Q: What surface does this 89-residue helical minibinder cover on its target, a DUF1801 domain-containing protein from a Flavobacteriales bacterium?

Target: MVINNKSSVNRISKKIAFEFVLEALISLDPIVKPMFGCHAIYVEEKIIFMLRNRESEPYDNGVWLATSPQYHTSLERELPSMRSIKLFGGGKTKWQNIPMEADDFEESVFKACEMVLNRDI

Starting binder: DLKELFEKFEDKIDKELKEVSKSKNPEKDASVVFWKKYEELKEKVKKNYPDSENEEEDDDEIDDFFEKLMKRFAPKYGAEVFDNIFAPQ

Here is the predicted structure of the unmutated complex.
Amino acid sequence: MVINNKSSVNRISKKIAFEFVLEALISLDPIVKPMFGCHAIYVEEKIIFMLRNRESEPYDNGVWLATSPQYHTSLERELPSMRSIKLFGGGKTKWQNIPMEADDFEESVFKACEMVLNRDI
Amino acid sequence: DLKELFEKFEDKIDKELKEVSKSKNPEKDASVVFWKKYEELKEKVKKNYPDSENEEEDDDEIDDFFEKLMKRFAPKYGAEVFDNIFAPQ
Repeated sequence: MVINNKSSVNRISKKIAFEFVLEALISLDPIVKPMFGCHAIYVEEKIIFMLRNRESEPYDNGVWLATSPQYHTSLERELPSMRSIKLFGGGKTKWQNIPMEADDFEESVFKACEMVLNRDI
Repeated sequence: DLKELFEKFEDKIDKELKEVSKSKNPEKDASVVFWKKYEELKEKVKKNYPDSENEEEDDDEIDDFFEKLMKRFAPKYGAEVFDNIFAPQ
């Protein structure tokens, strides 16, 4: 007998936005933590993505990447729709967003996942 | 009503962020403040409103509240102070 259940989900699993990201990263055994209305994705105890799809501030909905200076130029080249988030007032932050509203959203997110798998980010 | 509780927590967080902004490692210390208060507020809401029909609605309001705090405090203390808010160490 097979139960059509979504795995060993805990008591109250809010729907995880962009669940296909977890499938794309499955070989890295990612850890998902809910926080502040979003879901943080960790690989080897390092945060790599925030998955955000909230009613407030829809401009910032999408997949956020924790960038660092050494990877920033290659990320801009590979992910042309990537943009700075507005949530922190437009100031300098390491967080960059692949926007949910972008025409190339899914392709860009898959590319970002591929870069994680290749340890390019 | 949650409004009074949220106003109290906003004042506490503002005070702690002011001290943290002067610390040796403000972005790390701010992350600790936010996470500690986030968990404290969730516990306080459960305690003060134990018969809430929908725990998800309370969590949504808490998440909305913290998002508003991020928007309000980032210009005040610097956006880079919040770089580690999602990755406490």

A: It covers strands and loops bearing nonpolar side chains, including M35, F36, F88 and W95, and charged ones, including R52, R54 and K94. All structures and outcomes here are computed, with no experimental confirmation. Replacements are always in the binder, and the residues they touch are the target's. The reference is the best design so far.

Q: The first round is W35H, in helix 2, where tryptophan rests against the target's M35 and F36. Is the predicted effect on affinity positive, negative or null?

A: Positive, so this becomes the reference. Histidine keeps both contacts, suggesting a smaller ring suffices. Binder P88 gains contact with Y42, but other contacts disappear, leaving the cause unclear.

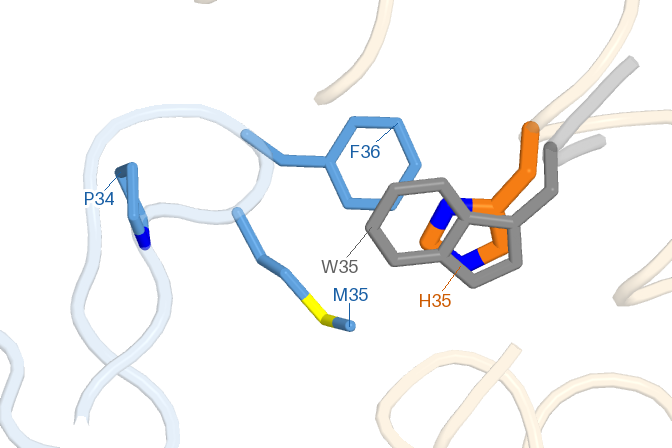
W35H beside target P34, M35 and F36, with the old side chain gray, the new orange and the target blue. Each close-up shows one of several predicted models, with close polar atoms joined by dashes; only those that persist from model to model count as bonds in the text.

Q: In helix 3, E67 forms salt bridges with R52 and R54, hydrogen-bonds to S56 and touches L87. Is E67D a weaker or stronger predicted partner?

A: Apparently neither. The shorter aspartate keeps all these contacts, which probably explains the tie.

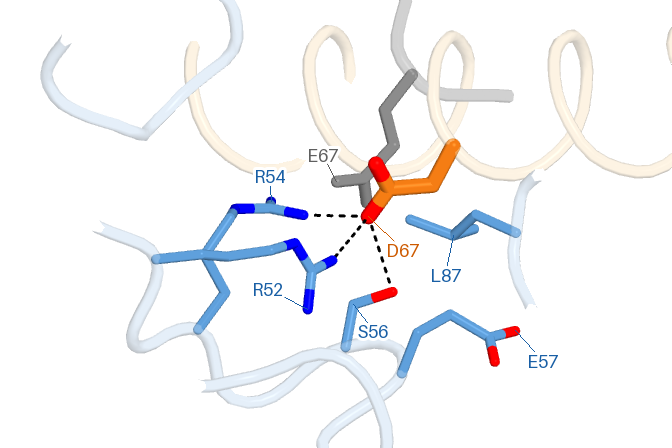
E67D with target R52, R54, S56 and L87.

Q: F65, also in helix 3, has no lasting target contact. Is F65L predicted to improve on the reference?

A: No, a step backward. Leucine makes no lasting contact either, so the interface offers no explanation. The ring may support the binder's own fold.

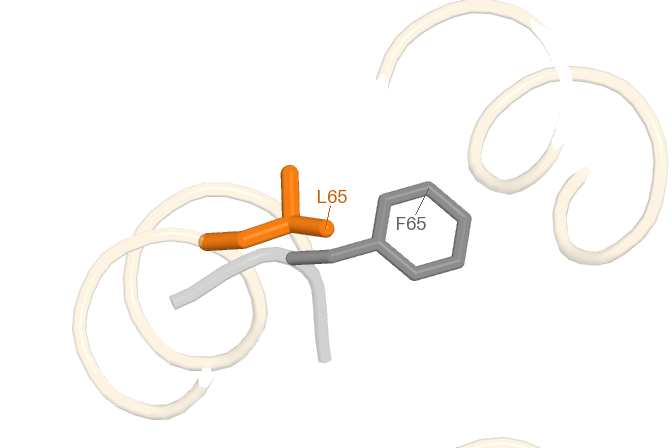
F65L, with no target residue close enough to draw.

Q: D60K reverses a helix 3 charge that pairs with K14. Sort the prediction: stronger binder, weaker binder or no change.

A: No change. Lysine loses the salt bridge and only grazes R54 and E55, so that pairing seems dispensable.

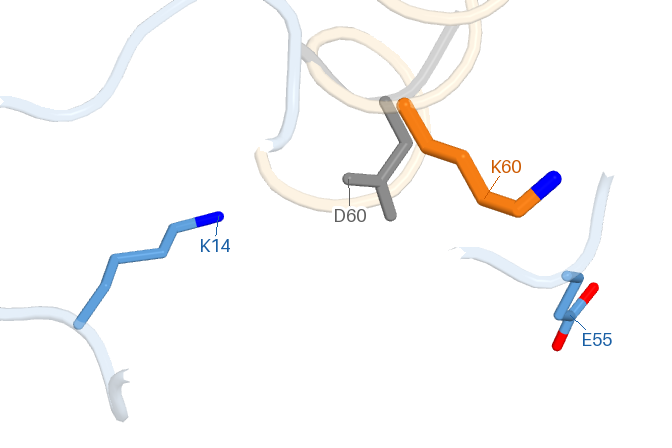
D60K with target K14 and E55.

Q: I85, in the loop after helix 4, leans on F36. What is the computed effect of I85Y on affinity?

A: Strongly negative. Tyrosine still meets F36, so the contacts don't explain it. Its larger ring may fit poorly there.

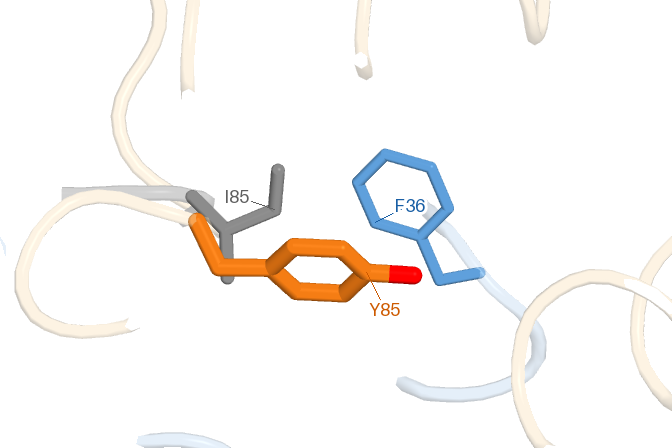
I85Y with target F36.

Q: One round combines F34I, N84D and Q89W. F34 in helix 2 skims F36, N84 in helix 4 skims K94, and the terminal Q89 makes no steady contact. Is the modelled partner weaker or stronger?

A: Weaker, it appears. Isoleucine settles against F36, aspartate forms a salt bridge with K94, and tryptophan brushes Y42. The added contacts don't account for the loss, and no replacement can be singled out.

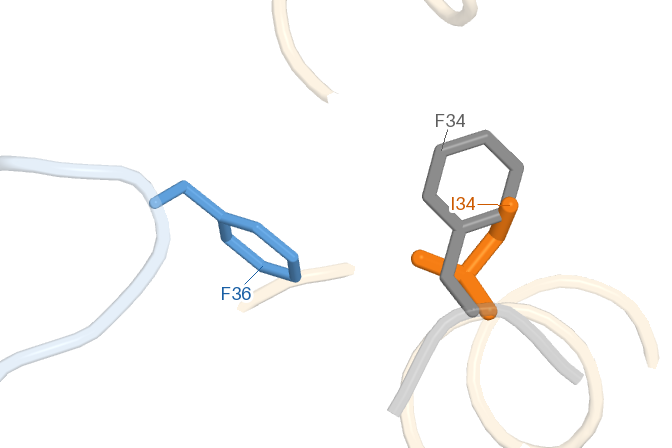
F34I with target F36.

Q: E67T, D83K and I85P come together. E67 pairs with R52 and R54, D83 in helix 4 hydrogen-bonds to T93, K94 and W95, and I85 touches F36. Is an improvement predicted?

A: No, a large step backward, and the binder shifts position. Threonine keeps only L87, lysine puts positive charge near K94, and proline leaves F36. Any of these could contribute.

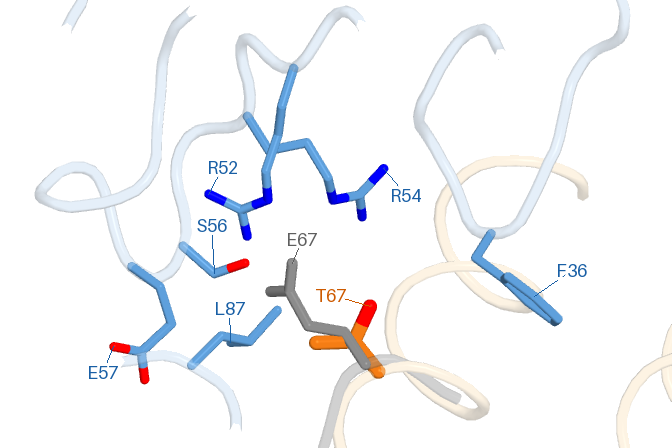
E67T with target R52, R54, S56 and L87.

Q: E67H puts a ring in place of the acid bridging R52 and R54. Which bin does the prediction fall in: stronger, weaker or unchanged?

A: Unchanged. Histidine lies against both arginines and L87, and hydrogen-bonds to R52 and the F36 backbone, while binder D63 gains a salt bridge with R54. These contacts may compensate for the missing charge.

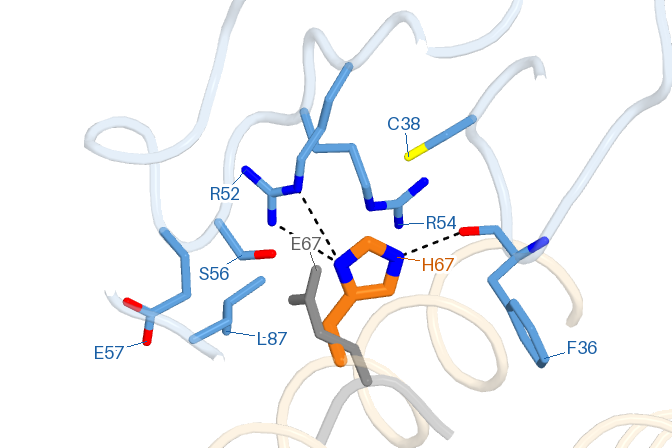
E67H with target F36, R52, R54 and L87.

Q: D63, in helix 3, sits against F36 and G37 and hydrogen-bonds to the G37 backbone. How does D63V affect predicted affinity?

A: Negatively. Valine touches both residues and R54, but its side chain cannot make that hydrogen bond, the likely cost.

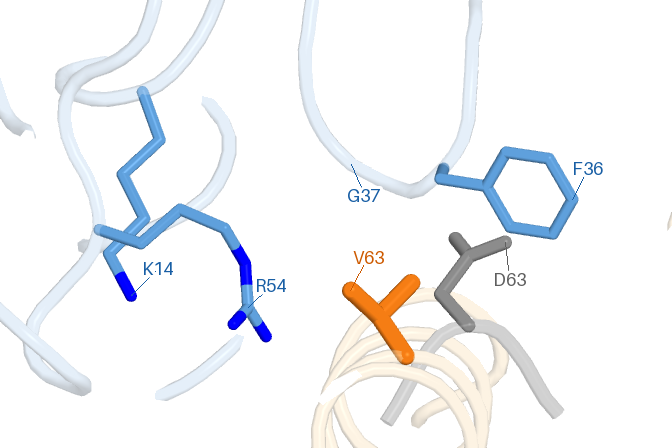
D63V with target F36, G37 and R54.

Q: Consider S52P, D63N and E67D. S52 is in a loop with no steady target contact, D63 bonds to G37, and E67 pairs with the arginines. Is a weaker or stronger partner expected?

A: Neither, it appears. Proline stays off the target, aspartate keeps the salt bridges, and asparagine keeps the G37 bond. This suggests that position 63 needs hydrogen bonding more than charge.

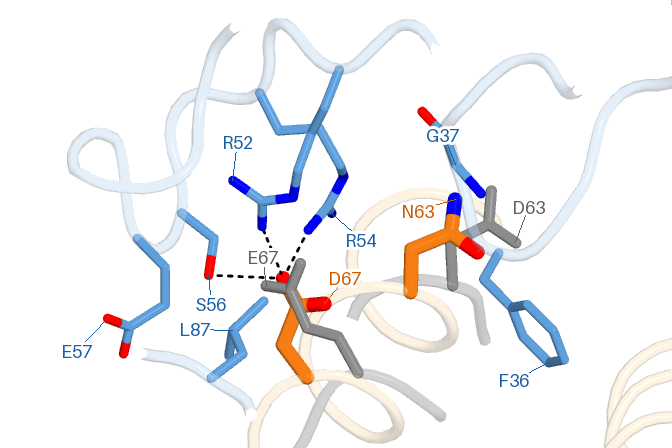
E67D and D63N with target F36, G37, R52 and R54.

Q: E80, in helix 4, has only glancing contact with K92. Does E80S beat the reference in the predictions?

A: No, they are roughly equal. Serine makes a backbone-to-backbone hydrogen bond with K92, which probably asks little of the side chain.

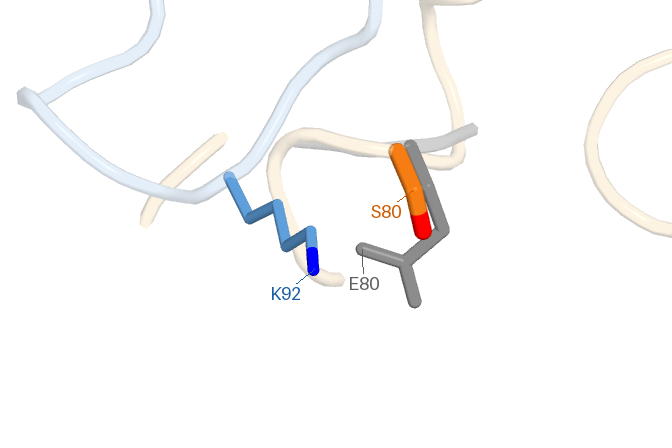
E80S with target K92.

Q: Take K71Y, E80Q and F86R. K71 in helix 3 pairs with E57 and touches L87, E80 grazes K92, and the loop residue F86 nestles among M35, F36, M50, W64 and W95. How would you classify the predicted binding?

A: Much weaker. Tyrosine keeps only L87, glutamine has no steady contact, and arginine just skims M35, Y42 and E45. Emptying the nonpolar pocket is a plausible cause, though it is not isolated.

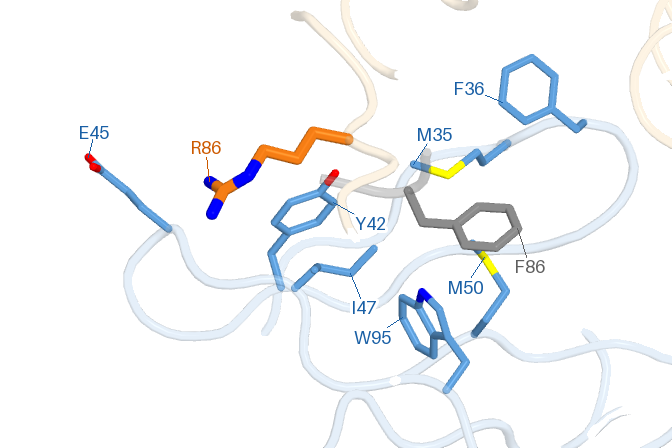
F86R with target M35, F36, M50 and W95.

Q: A79, in helix 4, lies against F88 and G91. Is the computed effect of A79K on affinity positive, negative or null?

A: Negative. Lysine keeps F88 and hydrogen-bonds to the backbone of G90 and K92, but the G91 contact goes, as does binder D83's bond to T93. A small side chain may sit better against this loop.

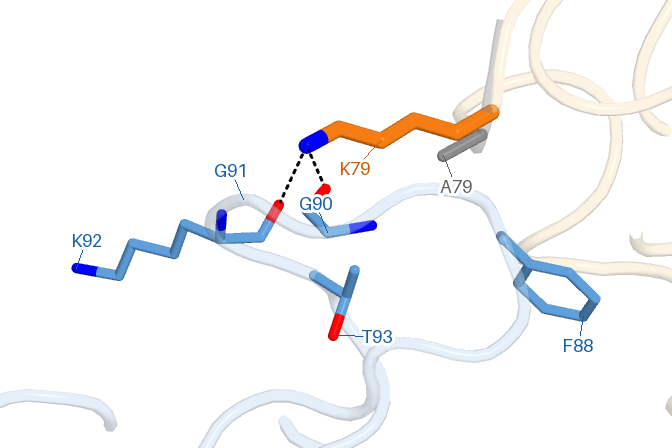
A79K with target F88, G90, G91 and K92.

Q: D63G, I85H and F86W alter the residues that bond to G37, touch F36 and fill the pocket, respectively. Is the predicted partner weaker or stronger?

A: Far weaker, it appears. Glycine loses the bond, histidine leaves F36, and tryptophan merely brushes Y42. It may be too large for the pocket, but the three effects cannot be separated.

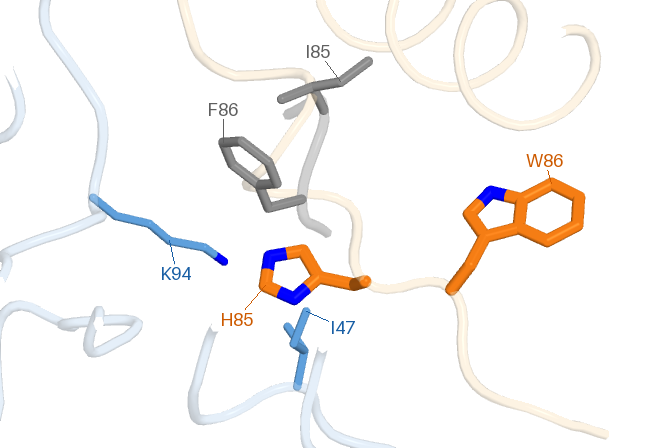
F86W and I85H with target I47 and K94, the old binder laid onto the new pose.

Q: What of E57D, D63R and E80M? Binder E57, in helix 3, has no steady contact, D63 bonds to G37, and E80 skims K92. Do they improve the prediction?

A: No, it falls sharply. Aspartate stays off the target, and methionine makes the backbone bond to K92. Arginine loses the G37 bond and brings like charge near K14, making it the likeliest, though unproven, cause.

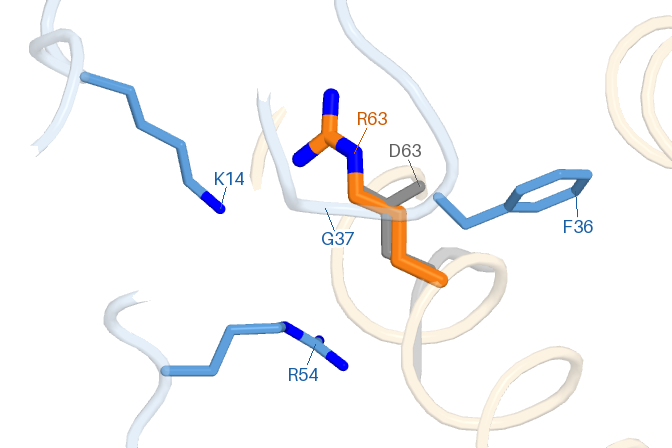
D63R with target K14, F36, G37 and R54.

Q: A74G and P75K in helix 3 accompany F82L in helix 4. A74 and F82 both touch F88, while P75 has no steady contact. Sort the prediction: stronger, weaker or unchanged.

A: Stronger, so all three enter the reference. Leucine keeps F88, glycine only grazes it, and lysine brushes F88 and G89. Binder Y38 gains contact with M35 and regains a hydrogen bond to the F36 backbone. The helices may settle more favorably, but no single replacement earns the credit.

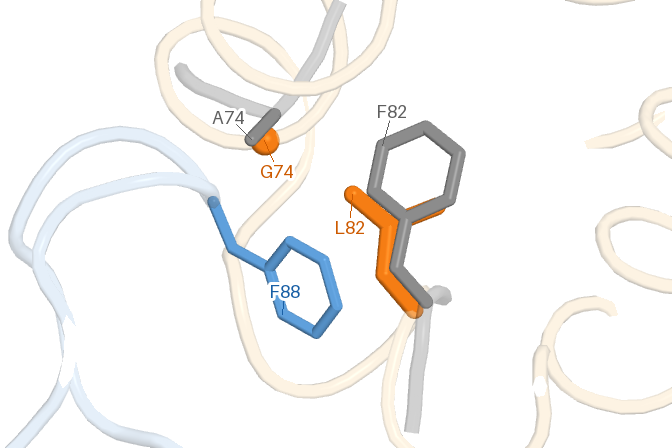
F82L and A74G with target F88.

Q: Which design is best overall?

A: The one carrying W35H, A74G, P75K and F82L. It is predicted to bind far better than the start, with a confidently modelled interface.

Final binder: DLKELFEKFEDKIDKELKEVSKSKNPEKDASVVFHKKYEELKEKVKKNYPDSENEEEDDDEIDDFFEKLMKRFGKKYGAEVLDNIFAPQ

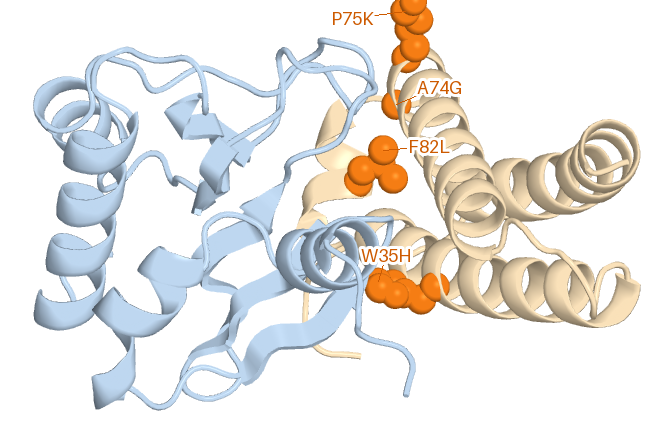
The whole final complex, with the target pale blue, the binder pale orange and side chains that differ from the start as orange spheres.

Q: What does this target want from a binder?

A: The predictions favor nonpolar cover for the target's F36 and F88, supplied by binder F66, M70, L82 and I85, with H35 and Y38 against M35 and F36. They favor keeping F86 in the pocket by M50, W64 and W95, and D83 bonded to the target's T93 to W95 stretch, though both are changed only in combinations.

Binder position 63 suits aspartate or asparagine, bonded to G37. Position 67 accepts glutamate, aspartate or histidine beside the arginines, and 60 and 80 tolerate some change. The predictions argue against valine at 63, lysine at 79, tyrosine at 85 and leucine at 65. Less certainly, they disfavor positive charge at 63 or 83, and arginine or tryptophan at 86.